Nanobody design against a BON domain-containing protein from Nitrospirillum amazonense

Target sequence: MPRLPEVPLAFVVSAALRRHSLLSLQWLSVSGTGSEVTLRGRVDNWPLRTLAEHIAWAVPGVARVHNLVDVEP

Starting nanobody (both chains are numbered sequentially): QVQLVESGGGSVQPGESLRLSCQASGRNSNLGFAAWYRQAPGKQRELVARITSGGGTKYGDSAWGRFTISRDNTRNTVYLQMTSLNVEDTAVYYCNGASGSGGFIVDGEEYWGRGTQVTVSS

Predicted starting complex, target first:
Amino acid sequence: MPRLPEVPLAFVVSAALRRHSLLSLQWLSVSGTGSEVTLRGRVDNWPLRTLAEHIAWAVPGVARVHNLVDVEP
Amino acid sequence: QVQLVESGGGSVQPGESLRLSCQASGRNSNLGFAAWYRQAPGKQRELVARITSGGGTKYGDSAWGRFTISRDNTRNTVYLQMTSLNVEDTAVYYCNGASGSGGFIVDGEEYWGRGTQVTVSS
């Protein structure tokens, strides 16, 4: 039986972030390798930065989140 | 690699207008995010305006009401229209962007231009 293609976690996290309406005007970029995800970008306030990280952690298979998002009021 | 090159800076008198352009070139030069920042001597760099690929915009406090960011995706160019310029607008203006496509957040690199000088003096 062929192995199912692996979808990089960065794509899954990116899709999850895109669905969240509070993030629609923010710049967010996701990268990662294996089970590690890195968030970059600029958001309006600290709660939005925290929200992006929480969304990333909620994706199954994520073992580490490096949050490099800047807050730019 | 994406290269961002600013143009349109120069010296003007208070009350006049300038239009800055930022041309993106190179592989994957479609910008998912673009922004203008400025830095005056002795000051911290500050946001002037930013625009996403979907057209959402945000303006810094110093630019609101006077400056307009826009983009032409067919030319990979981002513009800053500046009106009612005053002496406090004197700074080096930097283009900033990250590659991406069609609302897809991807492993994109962030890029900065060399800057273009804007000088407002009487």

Every structure and outcome here is a computed prediction, and binding has not been measured.

1. Q: With the starting nanobody as the reference, what does N to R at position 96, in CDR3, do? A: The design scores far below the reference. N96 hydrogen-bonds to target R42, whereas the mutant cannot be placed reliably. Repulsion between the two arginines is a likely cause.

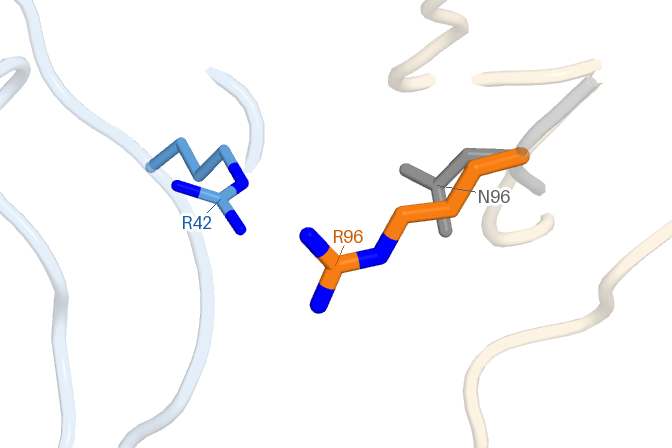
N to R at position 96 near target R42, with the old side chain gray, the new one orange and target residues blue. Throughout, dashed lines are the polar contacts of just the one model drawn; the text counts only contacts that most of the models share.

2. Q: What about N to A at position 96 with F to H at position 104, both in CDR3? A: Predicted binding is far worse, with no dependable pose. Alanine cannot make the hydrogen bond to target R42, and histidine is more polar than the phenylalanine resting against target F11 and R18. Either could be responsible.

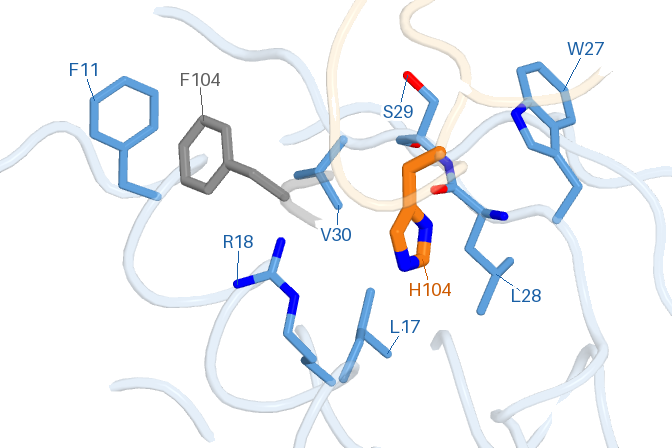
F to H at position 104, overlaid on the reference pose near target F11 and R18.

3. Q: How does K to M at position 58 (CDR2) fare with G to W at position 103 (CDR3)? A: It underperforms badly in silico, and its placement is uncertain. Methionine cannot reproduce K58's salt bridge to target D44 or its hydrogen bonds to the backbone of target E72 and P73. Tryptophan may crowd the spot where G103's backbone bonds to target R18.

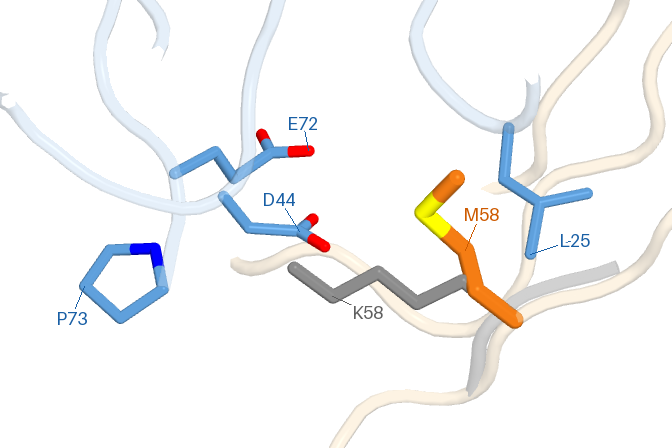
K to M at position 58, overlaid on the reference pose near target D44, E72 and P73.

4. Q: What follows from G to L at position 108 and E to Q at position 110, in CDR3? A: The pair is expected to reduce affinity sharply, and no clear pose emerges. Glutamine lacks the charge behind E110's salt bridge to target R42, while leucine adds bulk where G108 only grazes target S29.

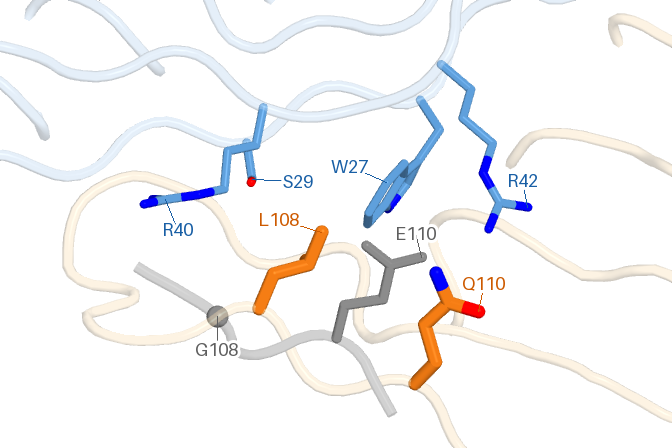
G to L at position 108 and E to Q at position 110, near target S29 and R42.

5. Q: And F to D at position 33 (CDR1) with K to W at position 58? A: This design scores far below the reference and has no settled pose. F33 lies against target W27 and R42, and a small, charged aspartate is probably a poor substitute for its ring. Tryptophan also gives up the charge that pairs with target D44.

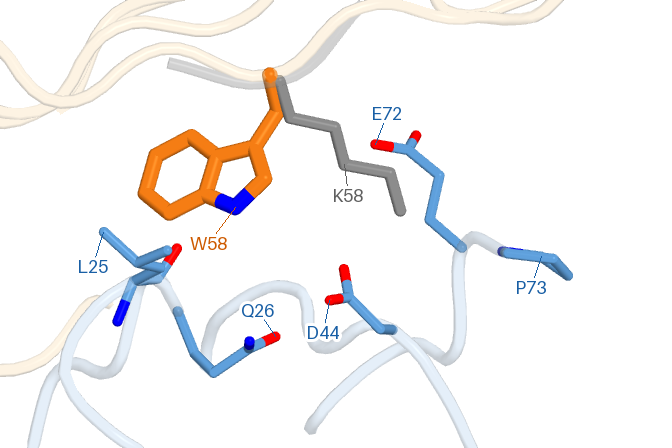
K to W at position 58, overlaid on the reference pose near target D44 and E72.

6. Q: What do R to W at position 50 (CDR2) and F to W at position 104 do? A: The design is predicted to bind far more weakly, in no definite orientation. Tryptophan cannot replace R50's salt bridges to target D44 and E72, and a larger ring at 104 may fit poorly against target F11 and R18.

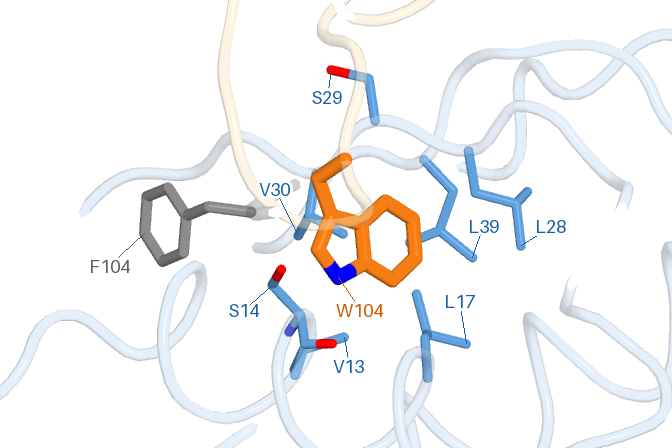
F to W at position 104, overlaid on the reference pose near target S14, L17 and L28.

7. Q: What about R to T at position 50 alone? A: Predicted binding is far worse, and the complex is poorly defined. Threonine is short and neutral, which suggests that reaching target D44 and E72 with a positive charge matters.

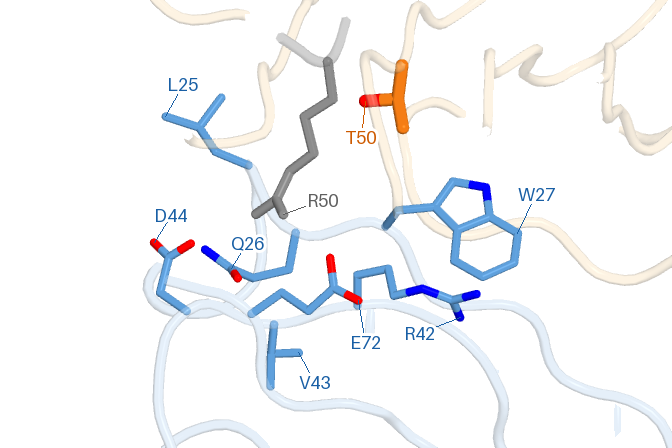
R to T at position 50, near target D44 and E72.

8. Q: How does F to W at position 33 fare with A to V at position 98 (CDR3)? A: It outperforms the reference in silico and replaces it. W33 lies against target Q26 and W27, where F33 met W27 and R42. V98 keeps alanine's contact with target W27, while binder D107 leaves target S31. More nonpolar surface around W27 may help, but neither mutation is isolated.

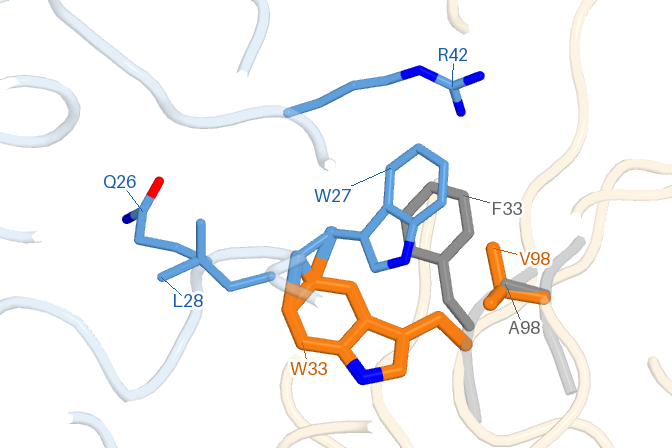
F to W at position 33 and A to V at position 98, near target Q26 and W27.

9. Q: What does E to D at position 110 do? A: It is expected to reduce affinity. Aspartate keeps the salt bridge to target R42 but loses glutamate's contact with target W27, so length seems to count as well as charge.

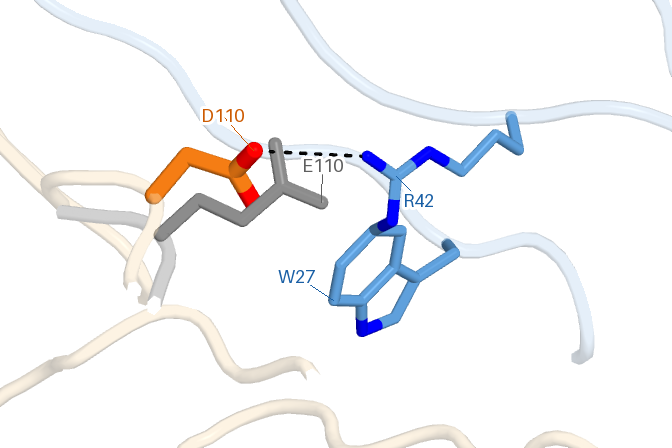
E to D at position 110, near target W27 and R42.

10. Q: And R to K at position 50 with D to E at position 107 (CDR3)? A: The design scores below the reference, without a trustworthy pose. R50 bridges target D44 and E72 and bonds to the backbone of target L25, a network lysine may be unable to match. D107 bonds to target V30 backbone to backbone, which says little about its side chain.

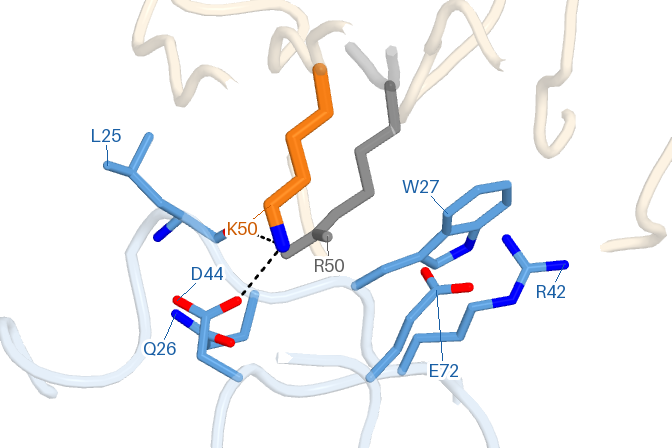
R to K at position 50, near target L25, D44 and E72.

11. Q: What happens with R to W at position 50 alone? A: The design is predicted to bind far worse and cannot be positioned with confidence. A bulky, neutral ring presumably suits target D44 and E72 poorly, and the bond to target L25 may go too.

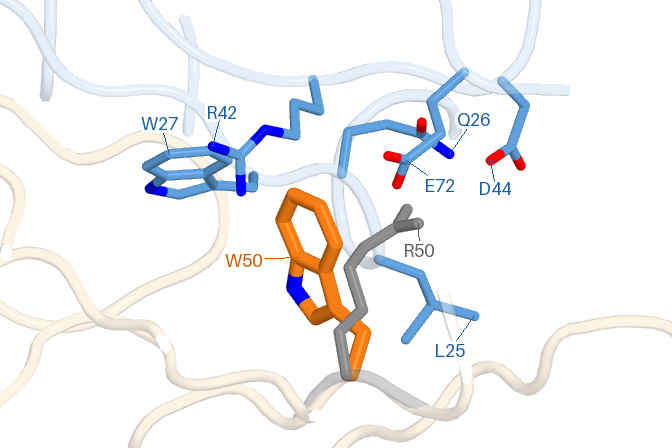
R to W at position 50, overlaid on the reference pose near target L25, D44 and E72.

12. Q: What about W to Y at position 33? A: The design is predicted to bind more weakly. Tyrosine stays against target W27 and adds a hydrogen bond to target R42, but leaves target Q26, and binder R50 loses its bond to target L25. The broader ring appears to be worth more than the new bond.

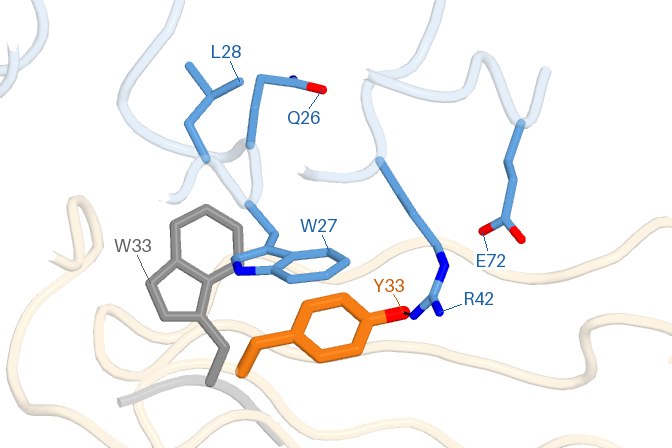
W to Y at position 33, near target Q26, W27 and R42.

13. Q: What follows from I to V at position 105 and V to F at position 106, in CDR3? A: The design underperforms heavily in silico, leaving the pose unresolved. I105 touches target S29 and shares a backbone hydrogen bond with target V30, while V106 meets target A10 and F11. Shrinking one and enlarging the other may spoil a close fit.

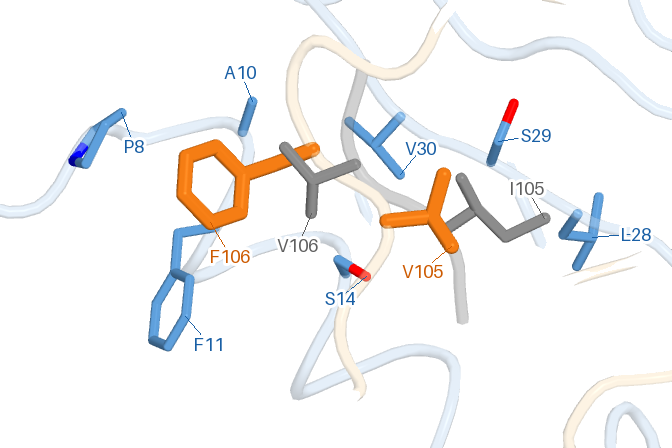
I to V at position 105 and V to F at position 106, near target A10, F11 and S29.

14. Q: How does V to A at position 98 fare with D to E at position 107? A: It is predicted to bind far more tightly and becomes the reference. The pose shifts: residue 98 leaves target W27 and only brushes S29, and residue 107 trades its backbone bond with target V30 for packing against the target's helical A10 and F11. Binder W33 leaves target Q26, touches G41 and bonds to the L28 backbone. Binder R50 gains target W27 but loses L25 and D44. The gain may come from this whole rearrangement, and neither mutation can be credited alone, particularly as E107 also appears in design 10.

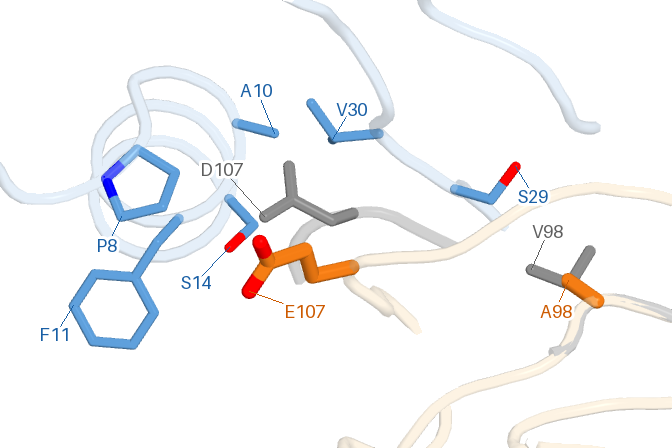
V to A at position 98 and D to E at position 107, near target A10, F11 and S29, with the old binder overlaid on the new pose.

15. Q: What do R to L at position 50 and G to Q at position 102 (CDR3) do? A: They are expected to reduce affinity greatly, and no convincing pose remains. R50 now lies against target W27 and the like-charged R42, and forms a salt bridge to target E72 that leucine cannot make. G102 hardly reaches target R18, but its flexibility may matter to the loop.

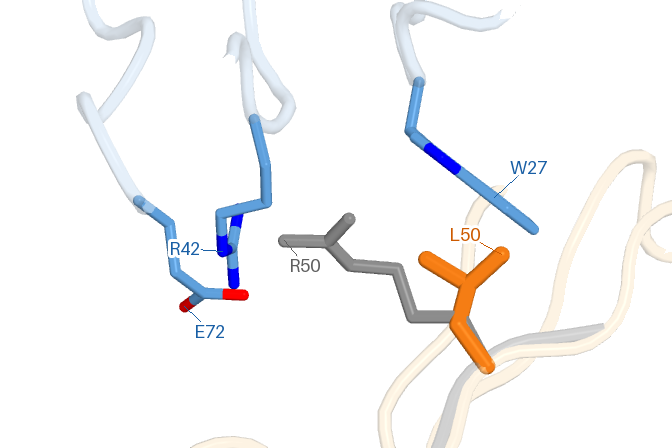
R to L at position 50, overlaid on the reference pose near target W27, R42 and E72.

16. Q: And F to Y at position 104 with I to V at position 105? A: The design scores far below the reference, with its placement in doubt. F104 now covers target L25, Q26 and W27 and pairs with the L28 backbone. I105 nestles against target L17, R18 and L28, its backbone bonding to R18. An added hydroxyl or a missing methyl group could disturb this largely nonpolar packing.

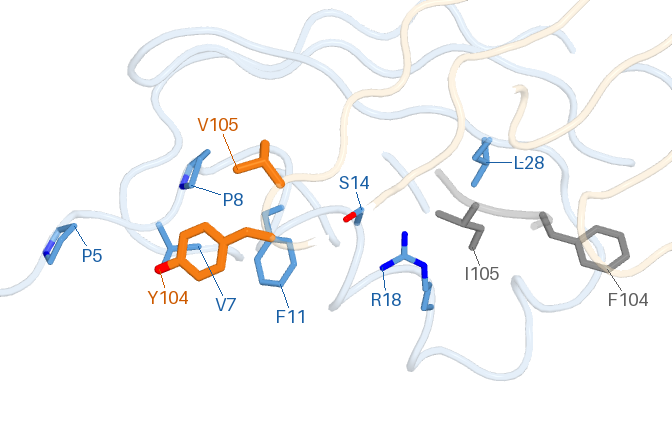
F to Y at position 104 and I to V at position 105, overlaid on the reference pose near target F11, R18 and L28.

17. Q: What about R to K at position 50 with F to L at position 104? A: Predicted binding is worse. Lysine keeps target W27 and avoids R42, but loses the E72 salt bridge. Leucine retains target L25, W27 and the L28 backbone bond, but not Q26. Binder K58 also loses its bond to target P73, and a new salt bridge from binder R45 to target D70 apparently does not compensate.

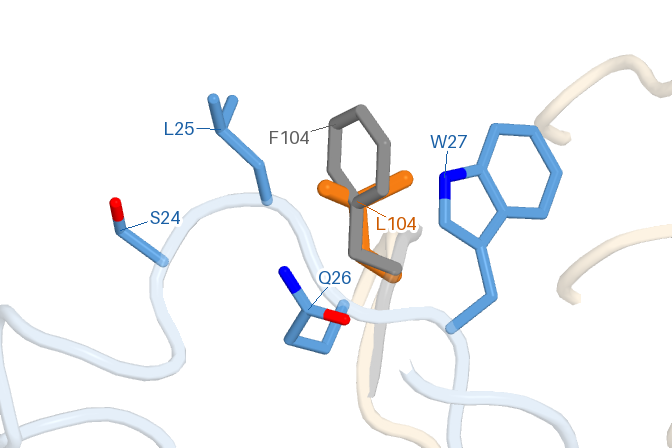
F to L at position 104, near target L25, Q26 and W27.

18. Q: What does N to D at position 96 do? A: It is expected to enhance affinity and is kept. In this pose N96 scarcely reaches target R42, whereas aspartate forms a salt bridge with it, although binder E110 loses a bond to the backbone of target G41. Charge pairing would explain both this result and design 1.

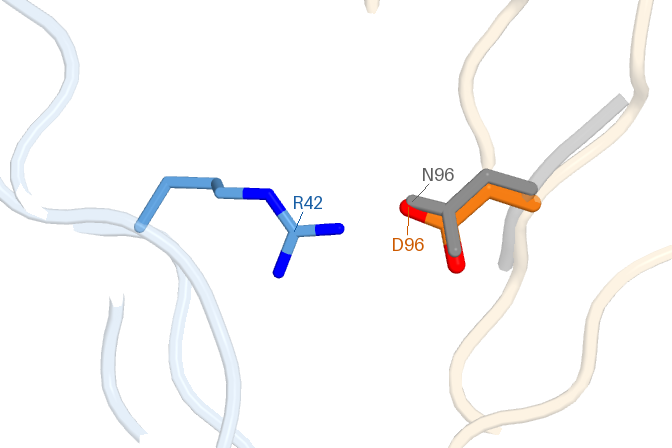
N to D at position 96, near target R42.

Design 18 is the best overall, with a confidently modelled interface and far better predicted binding than the start. It carries F to W at position 33, N to D at position 96 and D to E at position 107.

Final sequence: QVQLVESGGGSVQPGESLRLSCQASGRNSNLGWAAWYRQAPGKQRELVARITSGGGTKYGDSAWGRFTISRDNTRNTVYLQMTSLNVEDTAVYYCDGASGSGGFIVEGEEYWGRGTQVTVSS

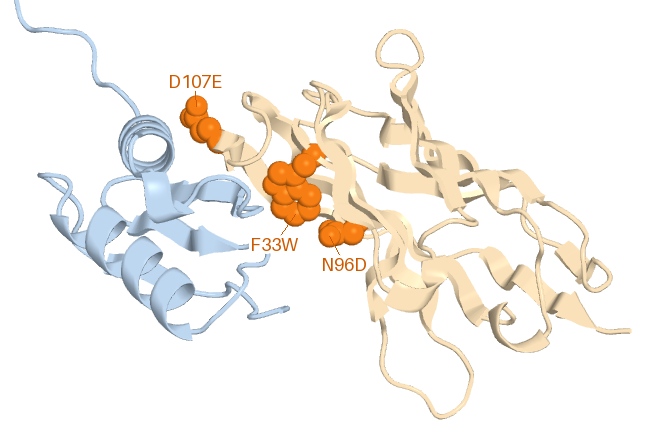
The final complex, with the target pale blue, the binder pale orange and side chains that differ from the start as orange spheres.

The predictions favor a binder that matches the target's charged loops. Acidic D96 and E110 pair with target R42, while basic R50 and K58 pair with target E72 and D44 respectively. Framework Y37 hydrogen-bonds to target R42 and E72. A broad aromatic ring is favored at position 33, where tryptophan meets target W27, L28 and G41.

In CDR3, they favor backbone pairing with the target strand at L28 and V30, supported by nonpolar F104, I105 and V106, with E107 against target A10 and F11. They argue against replacing R50, placing a positive charge at 96, shortening E110 or using tyrosine at 33. Changing K58 or residues 104 to 106 also looks risky, though that evidence comes only from paired mutations.